# Shaping a nanobody against SycN

## The starting design

The starting design is a nanobody modelled against SycN, a bacterial type III secretion chaperone.

Target sequence: MGIELVLDELAYLWGIPLSLEKGAIQIIGKDGSEWFLECPDDSGLLTIHTSLGLRPETVKEYQYWLSLNTNRSKLSFSWVGLQKGIVCLGVSLPSEFLDATLLSNLFDNLYELRENLIQH

Starting nanobody: DVQLVESGGGLVQPGGSLRLSCAASGDILSSRSVGWYRQAPGKQRELVATILKSGGTTYADSVKGRFTISRDNAKNTVYLQMNSLRPEDTAVYYCNASPSALVVGPNDYWGQGTLVTVSS

Here is the predicted structure of the unmutated complex.
């Protein structure tokens, strides 16, 4: 199923417009959090990511965040990284296996995980 | 048509407890993210607590450790247990049921609100 059709179904489910611009969508969450959905045409990969608003400054802080990427009990299929020095949380998966329900559930799961990671 | 009805509000002394209920007239709470919001006079409505379809919960910093959200799908009801109440918790409390934990949209259901007053 094409990603644009999946996004149309999700937009109908949520009641808000969702359309790709240069392969990406920005969504502002109800708590003011900033979310991105990316699906470049030639990759077949959909990525959802959000900023945690946290900037590591010490080696131990960098080690903590980097070590999470191998902690499956905490991150499951998600990853953490840095964008412009700020911690981000995301998940990437093949777009061909998605439907609107799975995509909505991915957002819900990341929302919960983000809240847990910010609060430690 | 589906309606959400809040109950359990009232006047309580500081340090007291209240339990709010959000009952749905149809079977919508098991398939939606449910949130409690509050609005004090002259202030913007703010998210207090969320319970996801999965059962995961999140809380605003101002209420974490004092409030507990829970769901009873058999009774089609979501609860907010409020302990150690403070005067700043005084507000009208609203129940929201959304297809998304992330965004508020026109496909959400809202209750009419229940007033909580915390005062000597």
């Amino acid at each position: 199923m094409g990603i644009e059709l999946v996004l149309d179904e999700l937009a109908y489910l949520w009641g808000i417009p969702l359309s790709l611009e240069k392969g990406a969508i920005q969504i502002i969450g109800k708590d003011g959090s900033e979310w991105f959905l990316e699906c470049p045409d030639d990759s077949g990969l959909l990525t959802i990511h959000t900023s945690l608003g946290l900037r590591p400054e010490t080696v131990k802080e960098y080690q903590y965040w980097l070590s999470l990427n191998t902690n499956r009990s905490k991150l499951s299929f998600s990853w953490v990284g840095l964008q412009k020095g700020i911690v981000c949380l995301g998940v990437s998966l093949p777009s061909e296996f998605l439907d609107a329900t799975l995509l909505s559930n991915l957002f819900d799961n990341l929302y919960e995980l983000r809240e847990n990671l910010i609060q430690h | 048509d589906v309606q959400l009805v809040e109950s359990g509000g009232g006047l309580v002394q500081p340090g007291g407890s209240l339990r709010l209920s959000c009952a749905a007239s149809g079977d919508i709470l098991s398939s939606r993210s449910v949130g409690w919001y509050r609005q004090a006079p002259g202030k913007q409505r703010e998210l207090v607590a969320t319970i996801l379809k999965s059962g995961g919960t999140t809380y605003a910093d101002s209420v974490k450790g004092r409030f507990t959200i829970s769901r009873d799908n058999a009774k089609n009801t979501v609860y907010l247990q409020m302990n150690s109440l403070r005067p700043e918790d005084t507000a009208v409390y609203y129940c929201n049921a959304s297809p998304s934990a992330l965004v508020v949209g026109p496909n959400d259901y809202w209750g009419q609100g229940t007033l909580v007053t915390v005062s000597s």

Numbering runs sequentially along each chain, without an antibody scheme. The structures and binding effects are model predictions, and experiments might show otherwise.

The binder's CDR3 lies across a largely hydrophobic surface. Its Leu102 rests against target Gly29, Trp35 and Phe107 and shares a backbone hydrogen bond with target Lys30, while its Pro99, Ser100 and Val103 gather around target Trp14. In CDR2, Leu52 and Thr58 meet an acidic helical face formed by target Asp108, Glu112 and Glu115.

## Round 1: p.Thr58Val + p.Leu102Ile

Predicted affinity rises with this pair, and both mutations are carried forward. In CDR2, valine replaces threonine's hydroxyl with a methyl group and trades contact with target Glu112 for Tyr111. In CDR3, Ile102 keeps target Trp35 and Phe107, leaves Gly29, and reaches Trp14 and Tyr111. Better packing against aromatic rings may explain the gain, although this round cannot separate the two mutations.

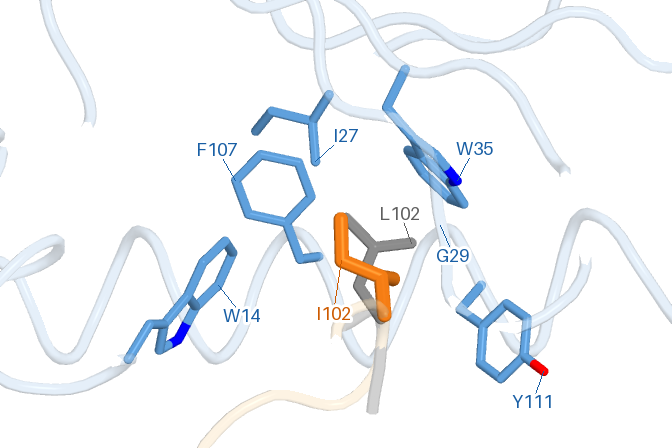
p.Leu102Ile, old side chain in gray and new in orange, with target residues including Trp14, Trp35, Phe107 and Tyr111 in blue. These views use one predicted model apiece and draw its polar contacts as dashes; the description keeps to bonds found in a majority of the models.

## Round 2: p.Gly105Ser

The calculation favors p.Gly105Ser, which joins the best design so far. Glycine at this CDR3 position only grazes target Trp14, whereas serine hydrogen-bonds to that residue's backbone. Serine is also less flexible and may steady the loop. Elsewhere, binder Ser33 gains a hydrogen bond to target Asp108, while some framework contacts with target Lys30 disappear.

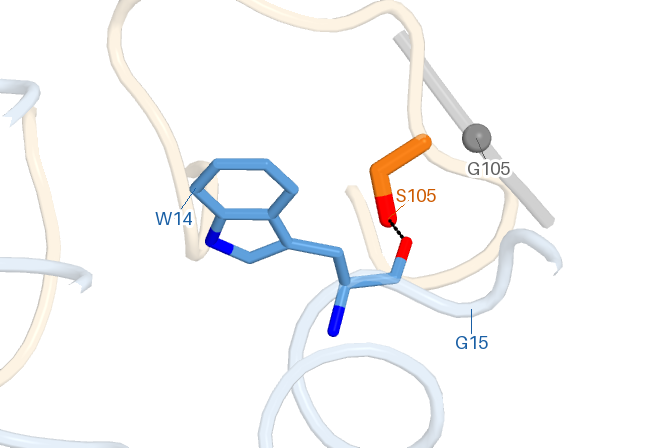
p.Gly105Ser beside target Trp14 and Gly15.

## Round 3: p.Ser100Asp

The predicted effect of p.Ser100Asp is negative, so serine stays. Aspartate preserves this CDR3 contact with target Trp14 but puts a negative charge near target Asp108, which loses its hydrogen bonds to binder Ser33 and Ala101. Repulsion between the carboxylates is a likely cause.

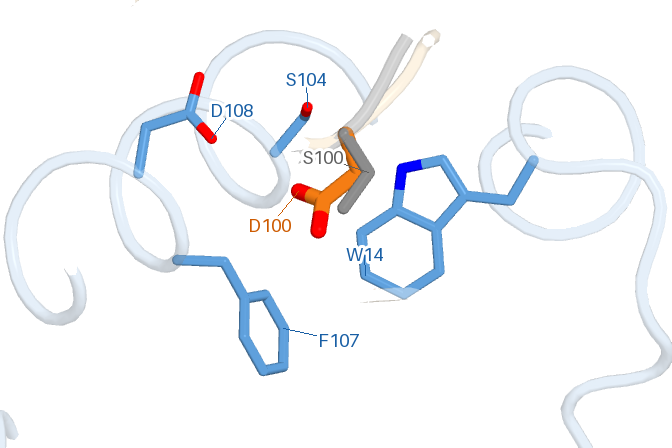
p.Ser100Asp with target Trp14, Ser104, Phe107 and Asp108.

## Round 4: p.Ser105Arg

With p.Ser105Arg, the nanobody scores far below the best design so far. The hydrogen bond to the backbone of target Trp14 disappears, and arginine merely brushes Trp14 and Gly15. Arginine can donate hydrogen bonds, but its donors probably sit too far out along the side chain to replace serine's hydroxyl.

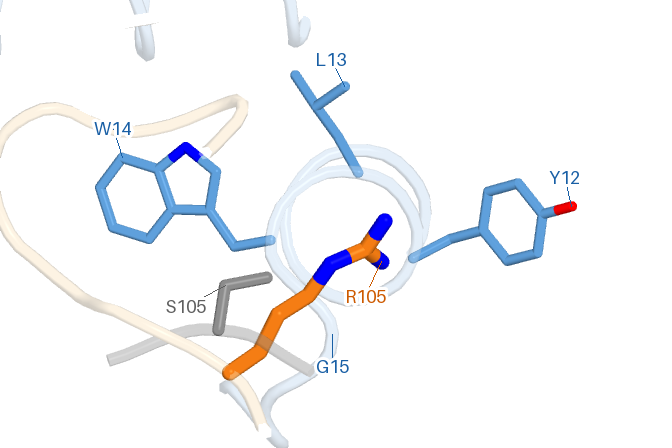
p.Ser105Arg alongside target Tyr12, Leu13, Trp14 and Gly15.

## Round 5: p.Ser105Asp

Predicted affinity falls sharply with p.Ser105Asp, and serine is again retained. Aspartate also loses the bond to target Trp14, and nearby binder Asn107 loses its bond to the backbone of target Leu13. Since both charges fare badly, the position seems to need a small, neutral hydrogen-bonding group.

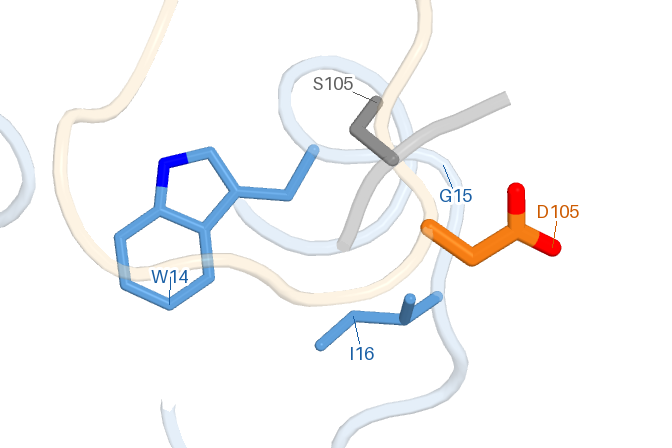
p.Ser105Asp near target Trp14, Gly15 and Ile16.

## Round 6: p.Leu52Asn + p.Gly56Thr

The modelled interaction gets much weaker with these CDR2 mutations, and neither is kept. Binder Leu52 lies against target Asp108 and Glu112; asparagine hydrogen-bonds to Glu112 but leaves Asp108. Binder Thr56 also packs against that glutamate, which glycine hardly reaches. A new hydrogen bond may not repay lost packing and the cost of shedding water, though either mutation could be responsible.

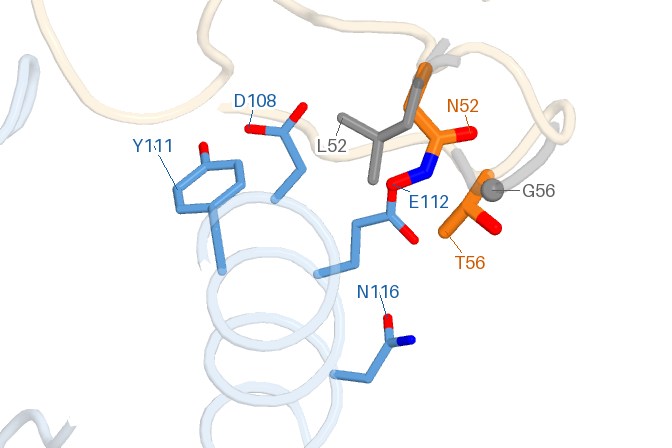
p.Leu52Asn + p.Gly56Thr with target Asp108, Tyr111, Glu112 and Asn116.

## Round 7: p.Val58Thr

The reversion p.Val58Thr leaves predicted affinity about the same, and valine remains. Threonine, similar in shape, holds target Glu112 and Glu115 but loses Tyr111. That contact therefore looks dispensable, which suggests that p.Leu102Ile supplies most of the gain in round 1.

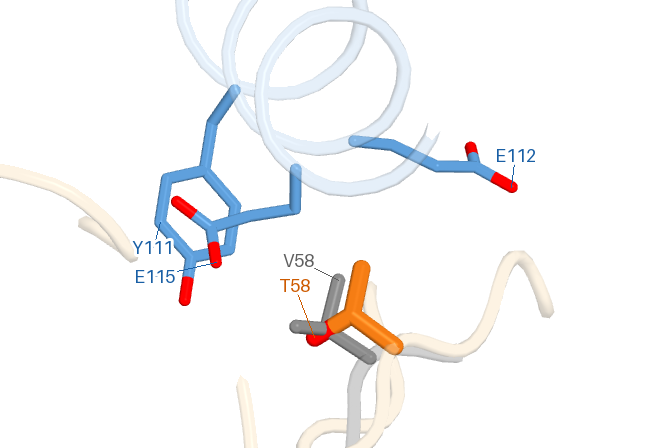
p.Val58Thr facing target Tyr111, Glu112 and Glu115.

## Round 8: p.Ser100Trp

p.Ser100Trp is strongly disfavored by the calculation. Tryptophan keeps serine's contacts and adds packing against target Leu13 and Ser104. However, binder Ser33 and Lys53 lose their hydrogen bonds to target Asp108 and Asn105, respectively. The bulky ring may shift how the neighboring loops sit, so extra contact need not mean a better fit.

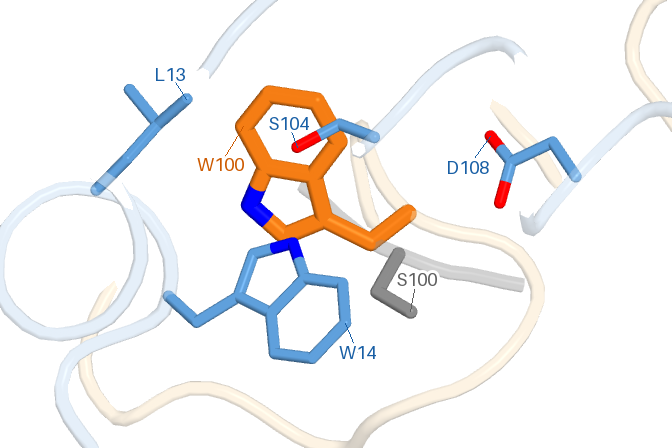
p.Ser100Trp among target Leu13, Trp14, Ser104 and Asp108.

## Round 9: p.Lys53Pro

The predicted effect of p.Lys53Pro is roughly neutral, and lysine stays. This CDR2 lysine hydrogen-bonds to target Ser104 and Asn105 and forms a salt bridge with target Asp108, whereas proline scarcely reaches the target. Those polar bonds may be worth little because water can satisfy the same groups.

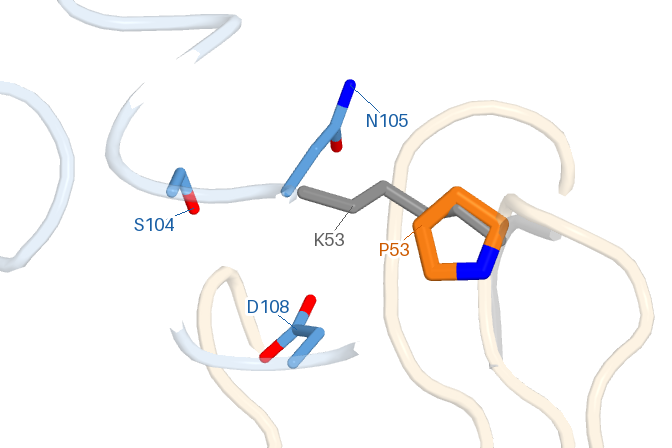
p.Lys53Pro opposite target Ser104, Asn105 and Asp108.

## Round 10: p.Tyr59Leu + p.Ser98Gly

This pair scores below the best design so far and is dropped. Tyr59 in CDR2 and Ser98 in CDR3 only skim target Gln119 and Lys30, respectively, and their replacements make no lasting contact. Binder Pro99 also loses target Trp14, and binder Asn107 loses its bonds to target Tyr12 and Leu13. The cause may be indirect, perhaps a looser CDR3, and cannot be assigned to either mutation.

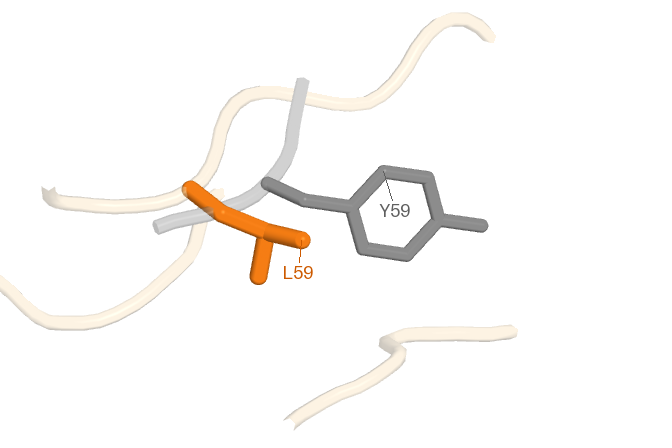
p.Tyr59Leu, with no target residue close enough to be drawn.

## Round 11: p.Ser100Ile + p.Pro106Val

Predicted affinity falls when these CDR3 mutations are combined. Binder Ile100 touches target Trp14 and Ser104 but lacks the backbone hydrogen bond that serine makes to target Lys30. Binder Val106 rests on target Gly15 much as proline does. Extra bulk at 100, the loss of proline's rigidity, or both could account for the result.

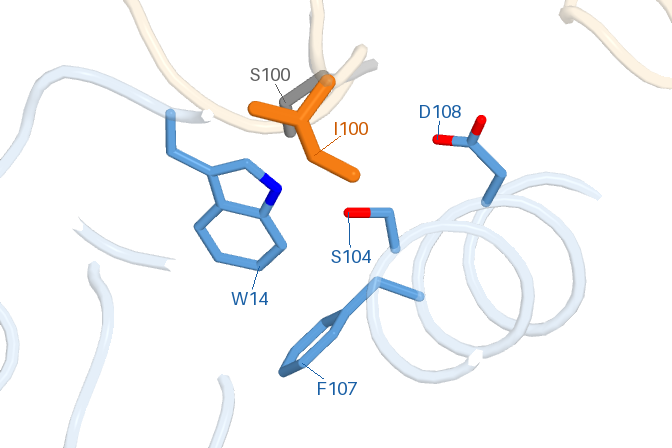
p.Ser100Ile with target Trp14, Ser104, Phe107 and Asp108.

## Round 12: p.Pro106Phe

The calculation disfavors p.Pro106Phe, so proline is retained. Proline sits against target Gly15, while the larger phenylalanine makes only glancing contact with target Trp14 and Gly15. A compact, rigid ring probably suits this loop, where the target's glycine offers only backbone to lean on.

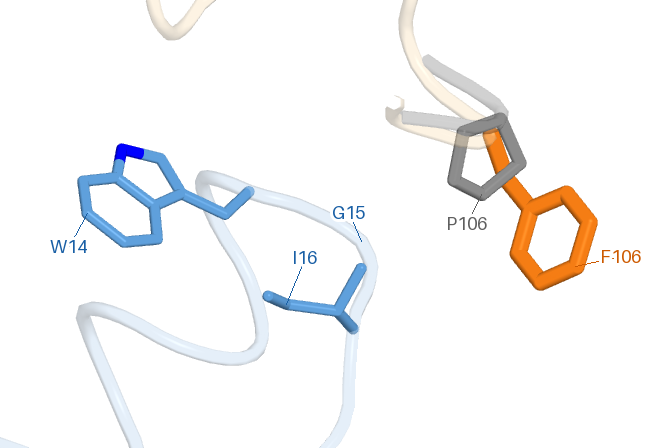
p.Pro106Phe beside target Trp14, Gly15 and Ile16.

## Round 13: p.Lys53Glu

The charge reversal p.Lys53Glu scores about level with the best design so far and is not adopted. Lysine's hydrogen bonds and salt bridge give way to a faint contact with target Asn105. New backbone bonds from binder Thr57 and Pro99 may compensate, but together with round 9, the result points to a tolerant position.

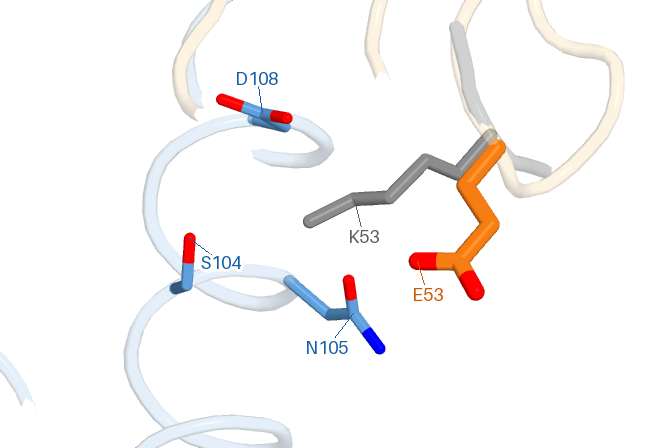
p.Lys53Glu near target Ser104, Asn105 and Asp108.

## Round 14: p.Ile102Trp

With p.Ile102Trp, the modelled interaction gets weaker. Tryptophan retains isoleucine's partners and adds target Trp14, Ile27 and Gly29. Meanwhile, binder Ser33 and Ala101 lose their bonds to target Asp108, and binder Val103 leaves target Ile16. The site seems to accommodate the larger ring only at its neighbors' expense.

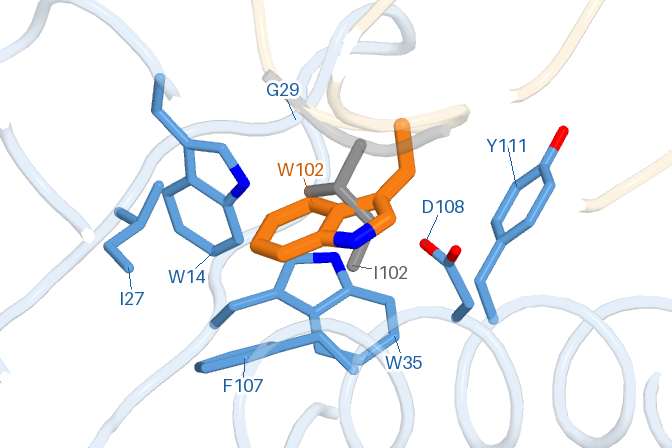
p.Ile102Trp among target residues including Trp14, Ile27, Trp35, Phe107 and Tyr111.

## Round 15: p.Val104His

Predicted affinity is essentially unchanged by p.Val104His, and valine stays. Both side chains lie against target Lys30, and no other contact changes. This CDR3 contact apparently does not require a purely hydrophobic side chain.

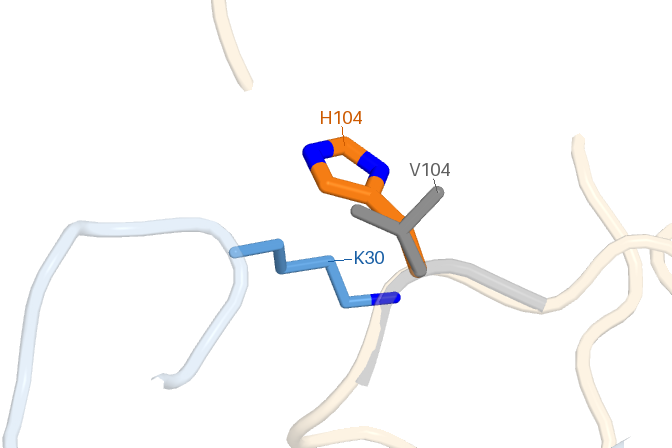
p.Val104His next to target Lys30.

## Round 16: p.Val104Pro

The predicted effect of p.Val104Pro is positive, and the mutation is kept. Proline maintains contact with target Lys30 and adds Gly29, which binder Ile102 now also touches. Binder Pro99 and Ser100 gain hydrogen bonds to target Ser104 and Asp108, respectively, although binder Val103 leaves target Ile16. Since histidine makes little difference here, proline's restraint on the backbone is a plausible source of the gain.

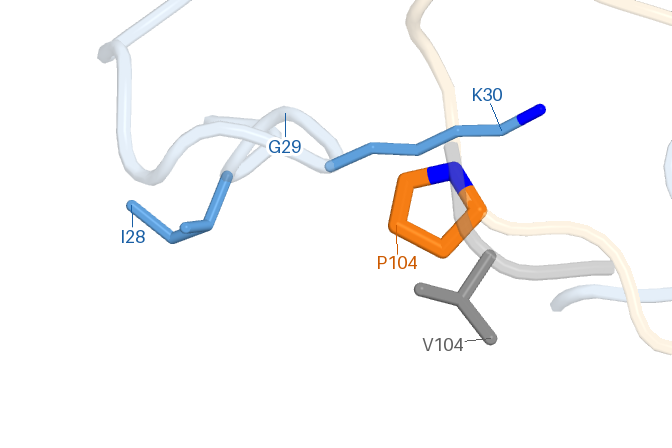
p.Val104Pro alongside target Ile28, Gly29 and Lys30.

## The resulting design

The best design overall carries p.Thr58Val + p.Leu102Ile + p.Val104Pro + p.Gly105Ser. It scores far above the starting design, and its interface is predicted with confidence.

Final nanobody: DVQLVESGGGLVQPGGSLRLSCAASGDILSSRSVGWYRQAPGKQRELVATILKSGGTVYADSVKGRFTISRDNAKNTVYLQMNSLRPEDTAVYYCNASPSAIVPSPNDYWGQGTLVTVSS

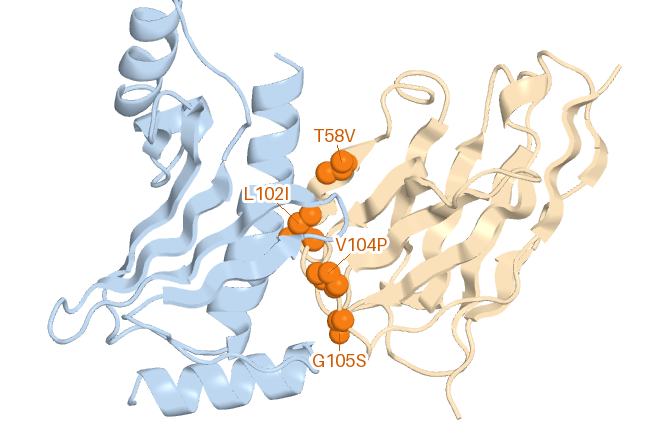
The whole final complex, with the target in pale blue, the binder in pale orange and the changed side chains as orange spheres.

## What SycN wants from a binder

The predictions favor an interface carried by a compact, closely fitting CDR3. At binder position 102, they prefer a medium-sized branched hydrophobe, isoleucine, against target Trp35, Phe107 and Tyr111. They favor serine at binder positions 100 and 105, where its hydroxyl can bond to target Asp108 and the backbone of target Trp14, respectively. Proline suits binder position 104, against target Gly29 and Lys30, and position 106, against target Gly15.

In CDR2, the calculation supports keeping Leu52 and Gly56, although they are tested only together. Binder position 58 accepts valine or threonine, and position 53 tolerates lysine, proline or glutamate.

The changes to avoid in the binder, according to these predictions, are negative charge or bulk at 100, a charged side chain at 105, and a large aromatic ring at 102 or 106. Replacing binder Tyr59 and Ser98 together is also disfavored, so even residues at the margin of the interface deserve care.